The target is a DUF4279 domain-containing protein from Streptomyces sioyaensis.

Target sequence: MCERFKPSKESGVVMSAEPNTSHPWVLTDVSLIIKKVDLDPEAVSQRLGITATGVYRPEQGPQGRNRGREGIWRLQCDERTTRDFSEQLNTVLSATEEKQVEIRELIMEGHEIHLSVYGFAGTGSVLPFSARDLDRISRLNLPLELSPNTNAR

Starting minibinder: MEKREVVIRKGDKEITLRYRPSSSDPSYFYIMLSDGDVFLFEVNNGNLSVYQGKELIEEIERR

Co-folded model of the target and the binder:
């Protein structure tokens, strides 16, 4: 059976004050996330000129009690495109930067918009950012959500 | 459910980070900048502590 080459992390080895750069987050993905009660995903895609990679529609059971449930529009870059976190981040940041005016319009219309990083991240793991990419995120003025997971389940 | 937010500062730049807890959280992890600055996110008994270098910049107790 072929096994992915995931490094095992040893608890306590990184109790020092310095992070171990050979212990990165792995299987990362980066996303632009747009949420709104009764979100219209086709309208969001049309406004941005971007095809969503994932959509959750605000639809519920036959009673319609959950009609106010949030819909989600997602532009994700993950290992199907590249395993390199920096490249994933650059892809999503570049698309987001090109549409800053439209993103602000969506926010004013009631959409909640944020950037998201998910990955498998053991205790003591490191998520690296360049100073340039931090500046880009700061200028976008969008929250960055971090979703570390210690296992594959 | 409430997400935990921390504002980190680097020079005149600010970034709002959101930490989304899960059932399989690491006890701690780092964000490392290319200039060597390090932010430590430490989770202990539901409390989140964030350090920049050795300086505690945020502590959010119980969820």
């Amino acid at each position: 059976m072929c096994e992915r080459f995931k490094p095992s992390k040893e608890s306590g080895v990184v109790m020092s004050a310095e992070p171990n750069t050979s212990h990165p987050w792995v299987l990362t993905d980066v996303s632009l996330i747009i949420k709104k009660v009764d979100l219209d995903p086709e309208a969001v895609s049309q406004r941005l000129g971007i095809t969503a990679t994932g959509v959750y529609r605000p639809e519920q059971g036959p009673q319609g009690r959950n009609r106010g449930r949030e819909g989600i529009w997602r532009l994700q870059c993950d290992e199907r495109t590249t395993r390199d976190f920096s490249e994933q981040l650059n892809t999503v940041l570049s698309a987001t930067e090109e549409k800053q005016v439209e993103i602000r319009e969506l926010i004013m219309e009631g959409h909640e918009i944020h950037l998201s990083v998910y990955g498998f991240a053991g205790t003591g793991s490191v998520l690296p950012f360049s100073a340039r990419d931090l500046d880009r995120i700061s200028r976008l003025n969008l929250p960055l959500e971090l979703s570390p997971n210690t296992n594959a389940r | 459910m409430e997400k935990r937010e921390v504002v980190i500062r680097k020079g005149d730049k600010e970034i709002t980070l959101r930490y989304r807890p899960s059932s399989s959280d690491p006890s701690y992890f780092y964000i490392m900048l290319s200039d060597g600055d390090v932010f430590l996110f430490e989770v202990n008994n539901g409390n989140l502590s964030v350090y920049q270098g050795k300086e505690l910049i945020e502590e959010i107790e119980r969820r």

All structures and outcomes here are computed predictions, and none has been confirmed by experiment.

What does L17I do in the binder's second strand?

Prediction: The modelled interaction gets stronger. Leucine rests against target L144, while isoleucine reaches both L144 and L146. Its branched shape suits a strand and may fit this hydrophobic patch better. Binder R20, S22 and S23 also gain contacts along target S147 to N151. The change is kept in the best design so far.

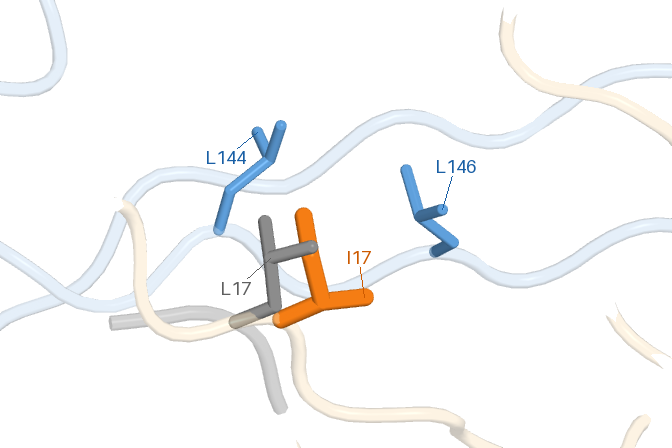
Close-up of L17I with target L144 and L146, showing the old side chain in gray, the new one in orange and the target in blue. These views use one predicted model apiece and draw its polar contacts as dashes; the description keeps to bonds found in a majority of the models.

How does F29Y fare in the binder's third strand?

Prediction: The design is expected to be a much weaker binder, and F29 stays. Both rings lie against target W25, L146 and P148, although binder S23 loses its hydrogen bond to target N151. The contacts hardly explain so large a drop, but placing a polar hydroxyl among these nonpolar side chains may be costly.

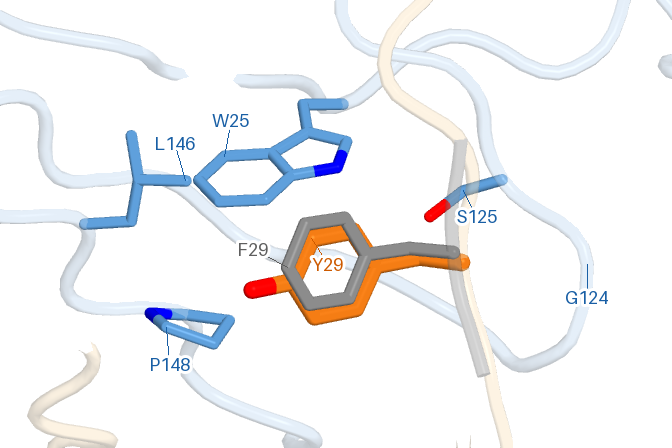
Close-up of F29Y with target W25, L146 and P148.

What happens with Y30R, next along that strand?

Prediction: Predicted affinity holds about level, so Y30 stays. Arginine keeps the backbone hydrogen bonds to target S125 and L127 and the contact with V126. It gives up tyrosine's contact with target P19 but hydrogen-bonds to the backbone of G124. The pairing of backbones may matter more here than the ring.

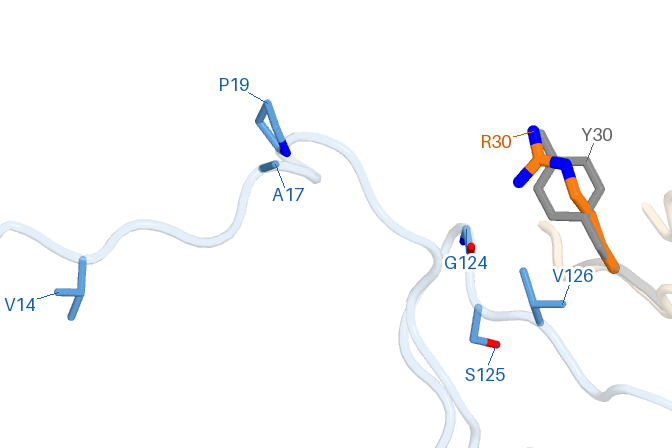
Close-up of Y30R with target P19, G124, S125 and V126.

What about L40F, in the binder's fourth strand?

Prediction: The change is predicted to be harmless, but brings no gain and is not kept. Leucine touches target V14, whereas phenylalanine finds no consistent partner, and binder I31 loses contact with target L146. The contact with V14 appears dispensable.

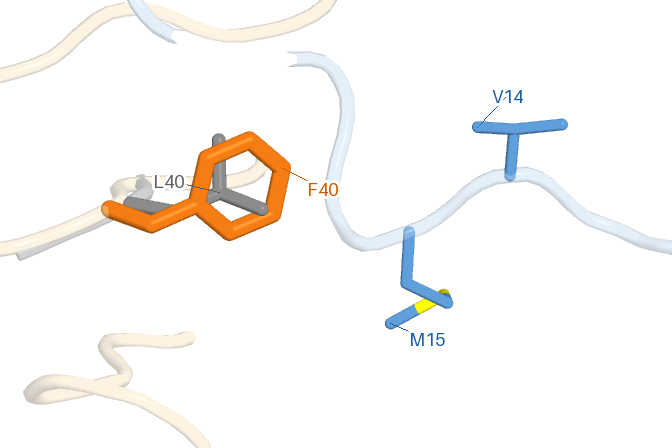
Close-up of L40F with target V14 and M15.

What does P26K do in the loop between the binder's second and third strands?

Prediction: Predicted affinity falls, and the change is dropped. Proline sits against target P148 and T150, but lysine makes no lasting contact. Binder R20 and S22 also lose hydrogen bonds to target S147 and P148. New polar contacts, including a salt bridge from binder K3 to target E145, apparently do not compensate.

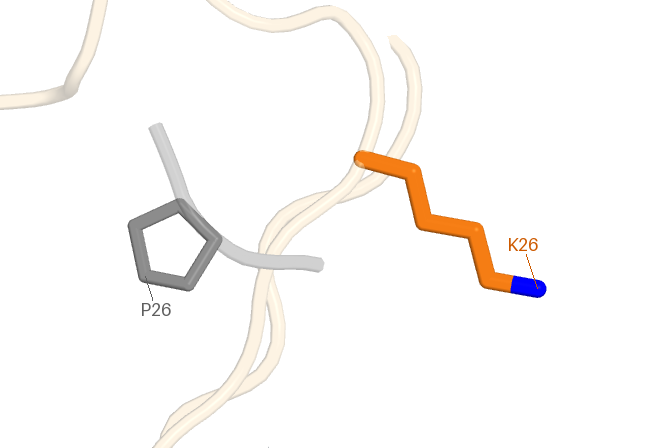
Close-up of P26K, with the old binder laid onto the new pose and no target residue near enough to draw.

And P26N, at the same position?

Prediction: The modelled interaction is about as strong as before, and P26 stays. Asparagine also loses proline's contacts, so that loss alone cannot explain the lysine result. Here binder P21 and S22 gain contacts with target P148, which may offset hydrogen bonds lost elsewhere in the loop.

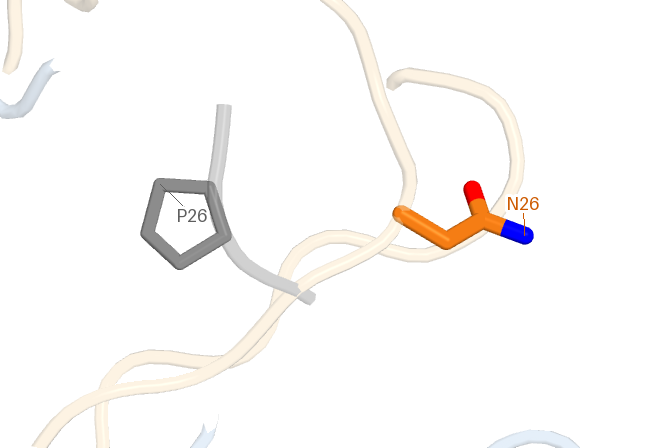
Close-up of P26N, with the old binder laid onto the new pose and no target residue near enough to draw.

How does the binder respond to Y30K?

Prediction: Little change in affinity is expected, and lysine is not adopted. It loses tyrosine's contacts with target P19 and G124 but, like arginine, preserves the backbone bonds to S125 and L127. The nonpolar stem of either long side chain seems enough to cover V126.

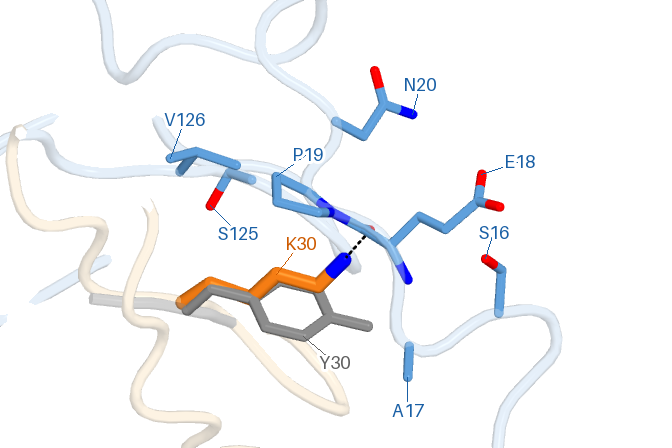
Close-up of Y30K with target P19, S125 and V126 among the residues drawn.

What follows from L33A, late in the binder's third strand?

Prediction: The change is predicted to be harmless, though no improvement, so L33 remains. Leucine leans on target L134, while the small alanine only grazes F129 and L134. A bulky side chain seems optional here, perhaps because binder I15 also covers L134.

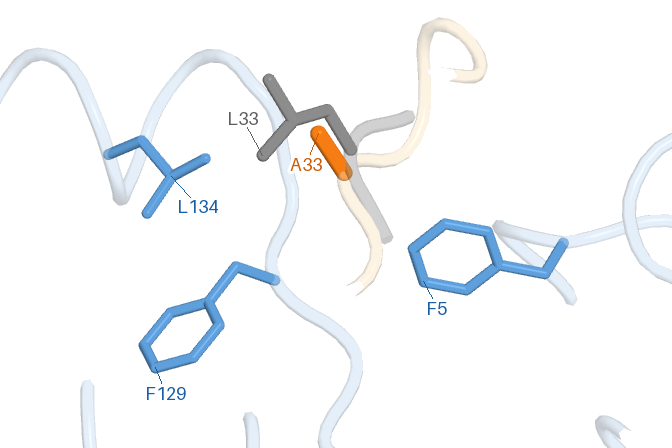
Close-up of L33A with target F5, F129 and L134.

What is the effect of Y19W in the binder's second strand?

Prediction: The change is expected to reduce affinity and is discarded. Tyrosine lies against target P148, whereas tryptophan only brushes L146. Neighbouring binder R20 loses its backbone hydrogen bonds to target L146 and S147, and binder S22 its bond to P148. The larger ring probably disturbs the pairing at this end of the strand.

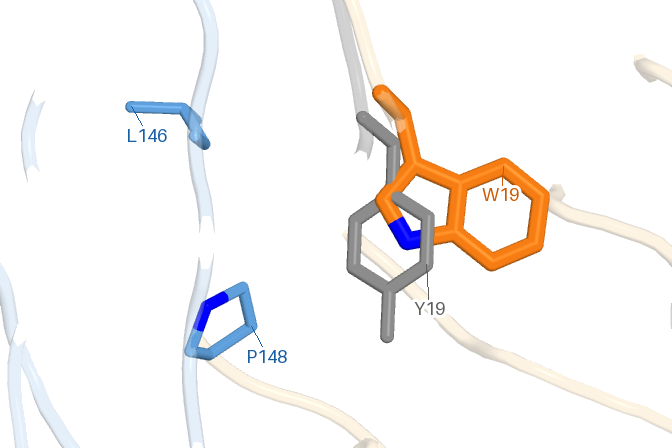
Close-up of Y19W with target L146 and P148.

How does E42Q fare in the binder's fourth strand?

Prediction: Predicted affinity hardly moves, and E42 stays. Glutamate has no regular partner on the target, and the neutral glutamine only skims F5 through S8. Binder R20 and S23 lose hydrogen bonds without evident cost. The charge at this peripheral site seems to matter little.

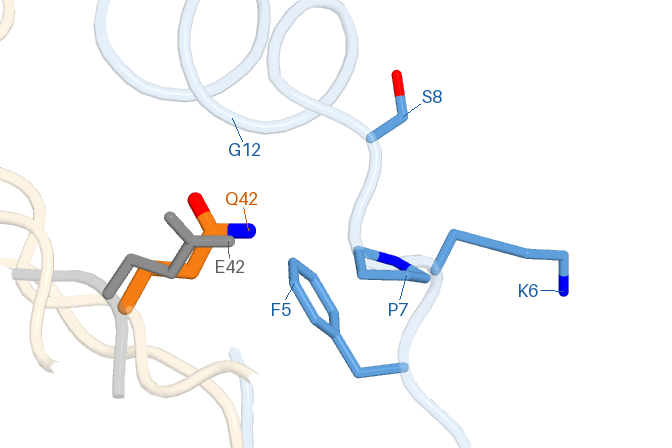
Close-up of E42Q with target F5, K6, P7, S8 and G12.

What does R18W do in the middle of the binder's second strand?

Prediction: The change is predicted to be neutral and is not kept. Arginine forms a salt bridge with target E112 and a hydrogen bond with H114. Tryptophan instead lies against both, retaining the backbone bonds to L144 and L146. The binder settles differently and its R20 loses contacts, but the broad ring may make up for these losses.

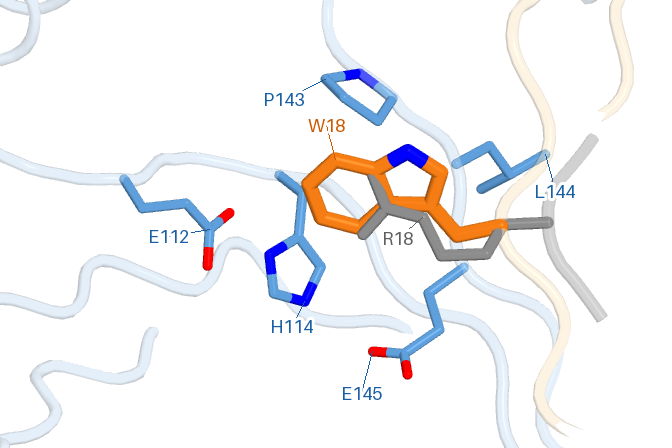
Close-up of R18W with target E112, H114, P143, L144 and E145.

What happens with D25E, in the loop between the binder's second and third strands?

Prediction: The change is expected to enhance affinity, and it joins L17I in the best design so far. Aspartate lightly touches target P148 and T150, and glutamate only T150, so direct contact does not explain the gain. The loop may sit better: binder P21 now meets target P148 and binder S22 pairs with its backbone, although binder S24 loses a hydrogen bond to T150.

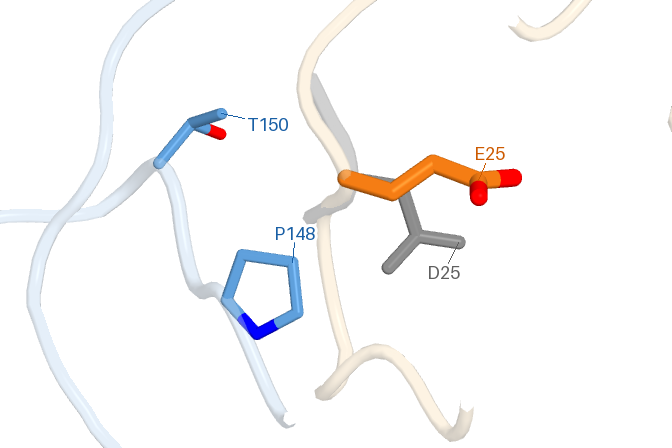
Close-up of D25E with target P148 and T150.

What about R18M, back in the binder's second strand?

Prediction: The modelled interaction gets weaker, so R18 stays. In the best design so far, arginine forms salt bridges with target E112 and E145 and a hydrogen bond with H114. Methionine keeps the backbone pairing but none of these, and binder R20 and P21 lose contacts too. Since tryptophan was tolerated, albeit before D25E, methionine may fall short by offering neither a charge nor a broad ring.

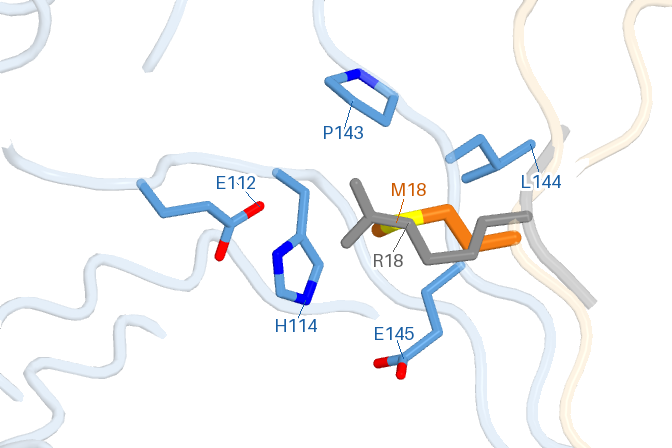
Close-up of R18M with target E112, H114, P143, L144 and E145.

How does M32L fare in the binder's third strand?

Prediction: The design is expected to bind about as well as before, and M32 remains. Both residues touch target V126 and form backbone hydrogen bonds with L127 and F129. Either medium-sized hydrophobic side chain appears to serve.

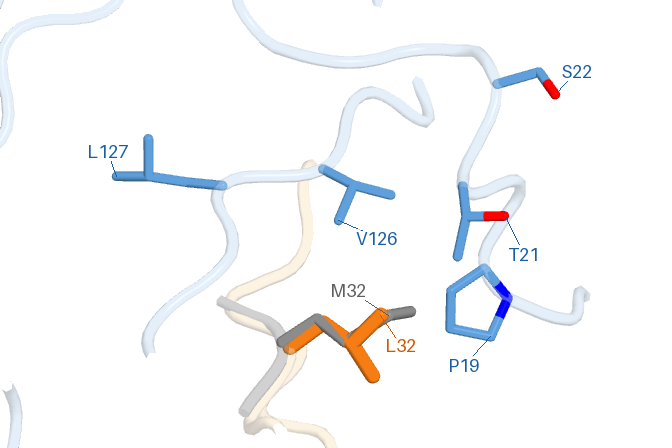
Close-up of M32L with target V126 and L127 among the residues drawn.

What does Y28L do at the start of that strand?

Prediction: The change is predicted to be harmless, but is not carried forward. Like tyrosine, leucine rests on target T123 and G124 and bonds to G124 through its backbone. This turn of the target seems not to need an aromatic partner.

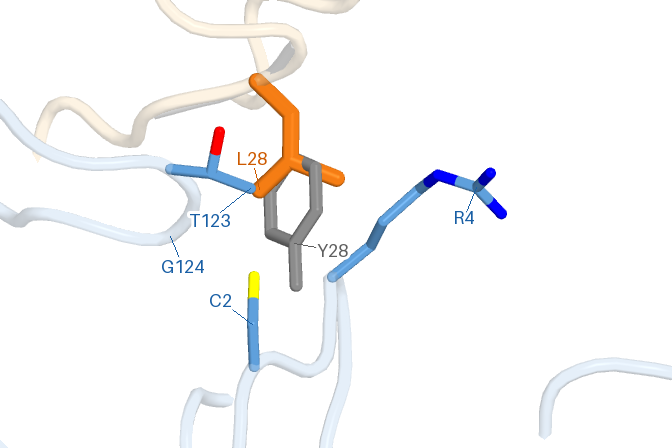
Close-up of Y28L with target C2, R4, T123 and G124.

What is the effect of R20K, at the end of the binder's second strand?

Prediction: Predicted affinity stays much the same, and R20 is retained. Lysine loses arginine's salt bridge to target E145 and comes near the like-charged target K35. It still touches E145 and keeps the backbone bonds to L146 and S147, which may count for more than the salt bridge.

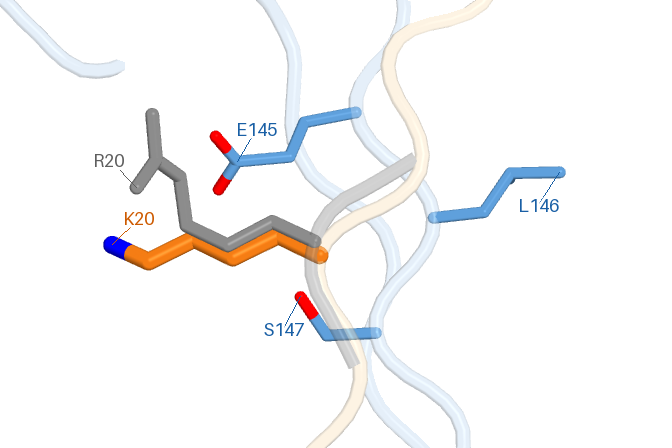
Close-up of R20K with target E145, L146 and S147.

What happens with S34D, just after the binder's third strand?

Prediction: The modelled interaction is essentially unchanged, so S34 stays. Aspartate reproduces serine's backbone pairing with target F129, its contact with S130 and its hydrogen bond to the backbone of A131. Either small side chain can accept a hydrogen bond, which probably suits the start of this target helix.

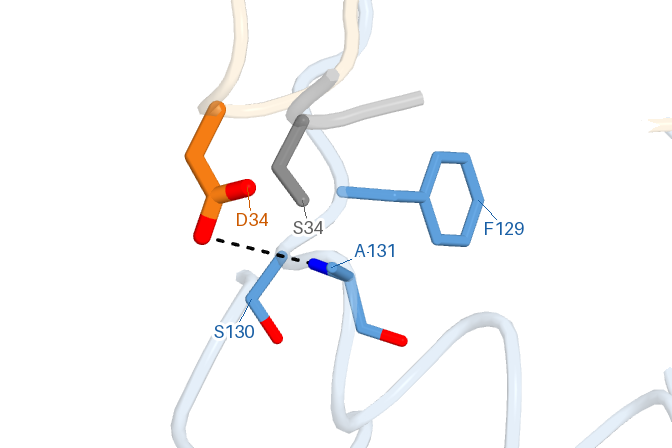
Close-up of S34D with target F129, S130 and A131.

Which design comes out best overall?

The design carrying L17I and D25E is expected to be a stronger binder than the starting one, and its interface is modelled with confidence.

Final sequence: MEKREVVIRKGDKEITIRYRPSSSEPSYFYIMLSDGDVFLFEVNNGNLSVYQGKELIEEIERR

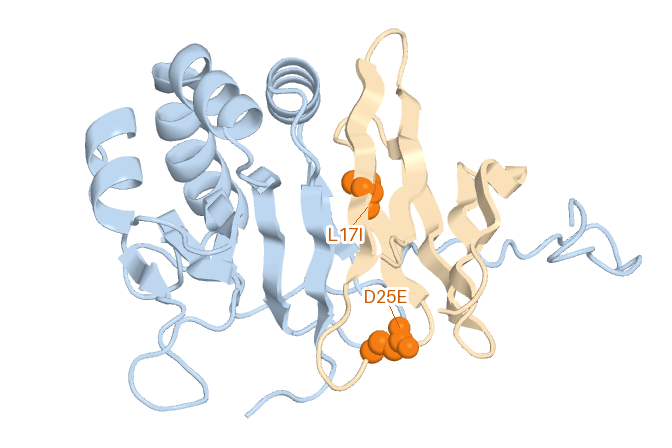
The whole final complex, with the target in pale blue, the binder in pale orange and the changed side chains as orange spheres.

What does this target want from a binder?

The predictions favor two strands that pair with the target's backbone: binder positions 16 to 20 along target L144 to S147, and 28 to 34 along G124 to F129. Between them, they favor hydrophobic side chains at binder I15, I17, F29 and I31, with isoleucine preferred over leucine at 17. Tyrosine at 19 covers target P148, and glutamate at 25 may help the loop settle beside it. Arginine at 18 suits the acidic E112 and E145, though tryptophan is tolerated. Binder positions 20, 28, 30, 32, 33, 34, 40 and 42 accept the alternatives tried without predicted gain.

Above all, the predictions argue against tyrosine at 29. Tryptophan at 19, lysine at 26 and methionine at 18 are also predicted to be harmful.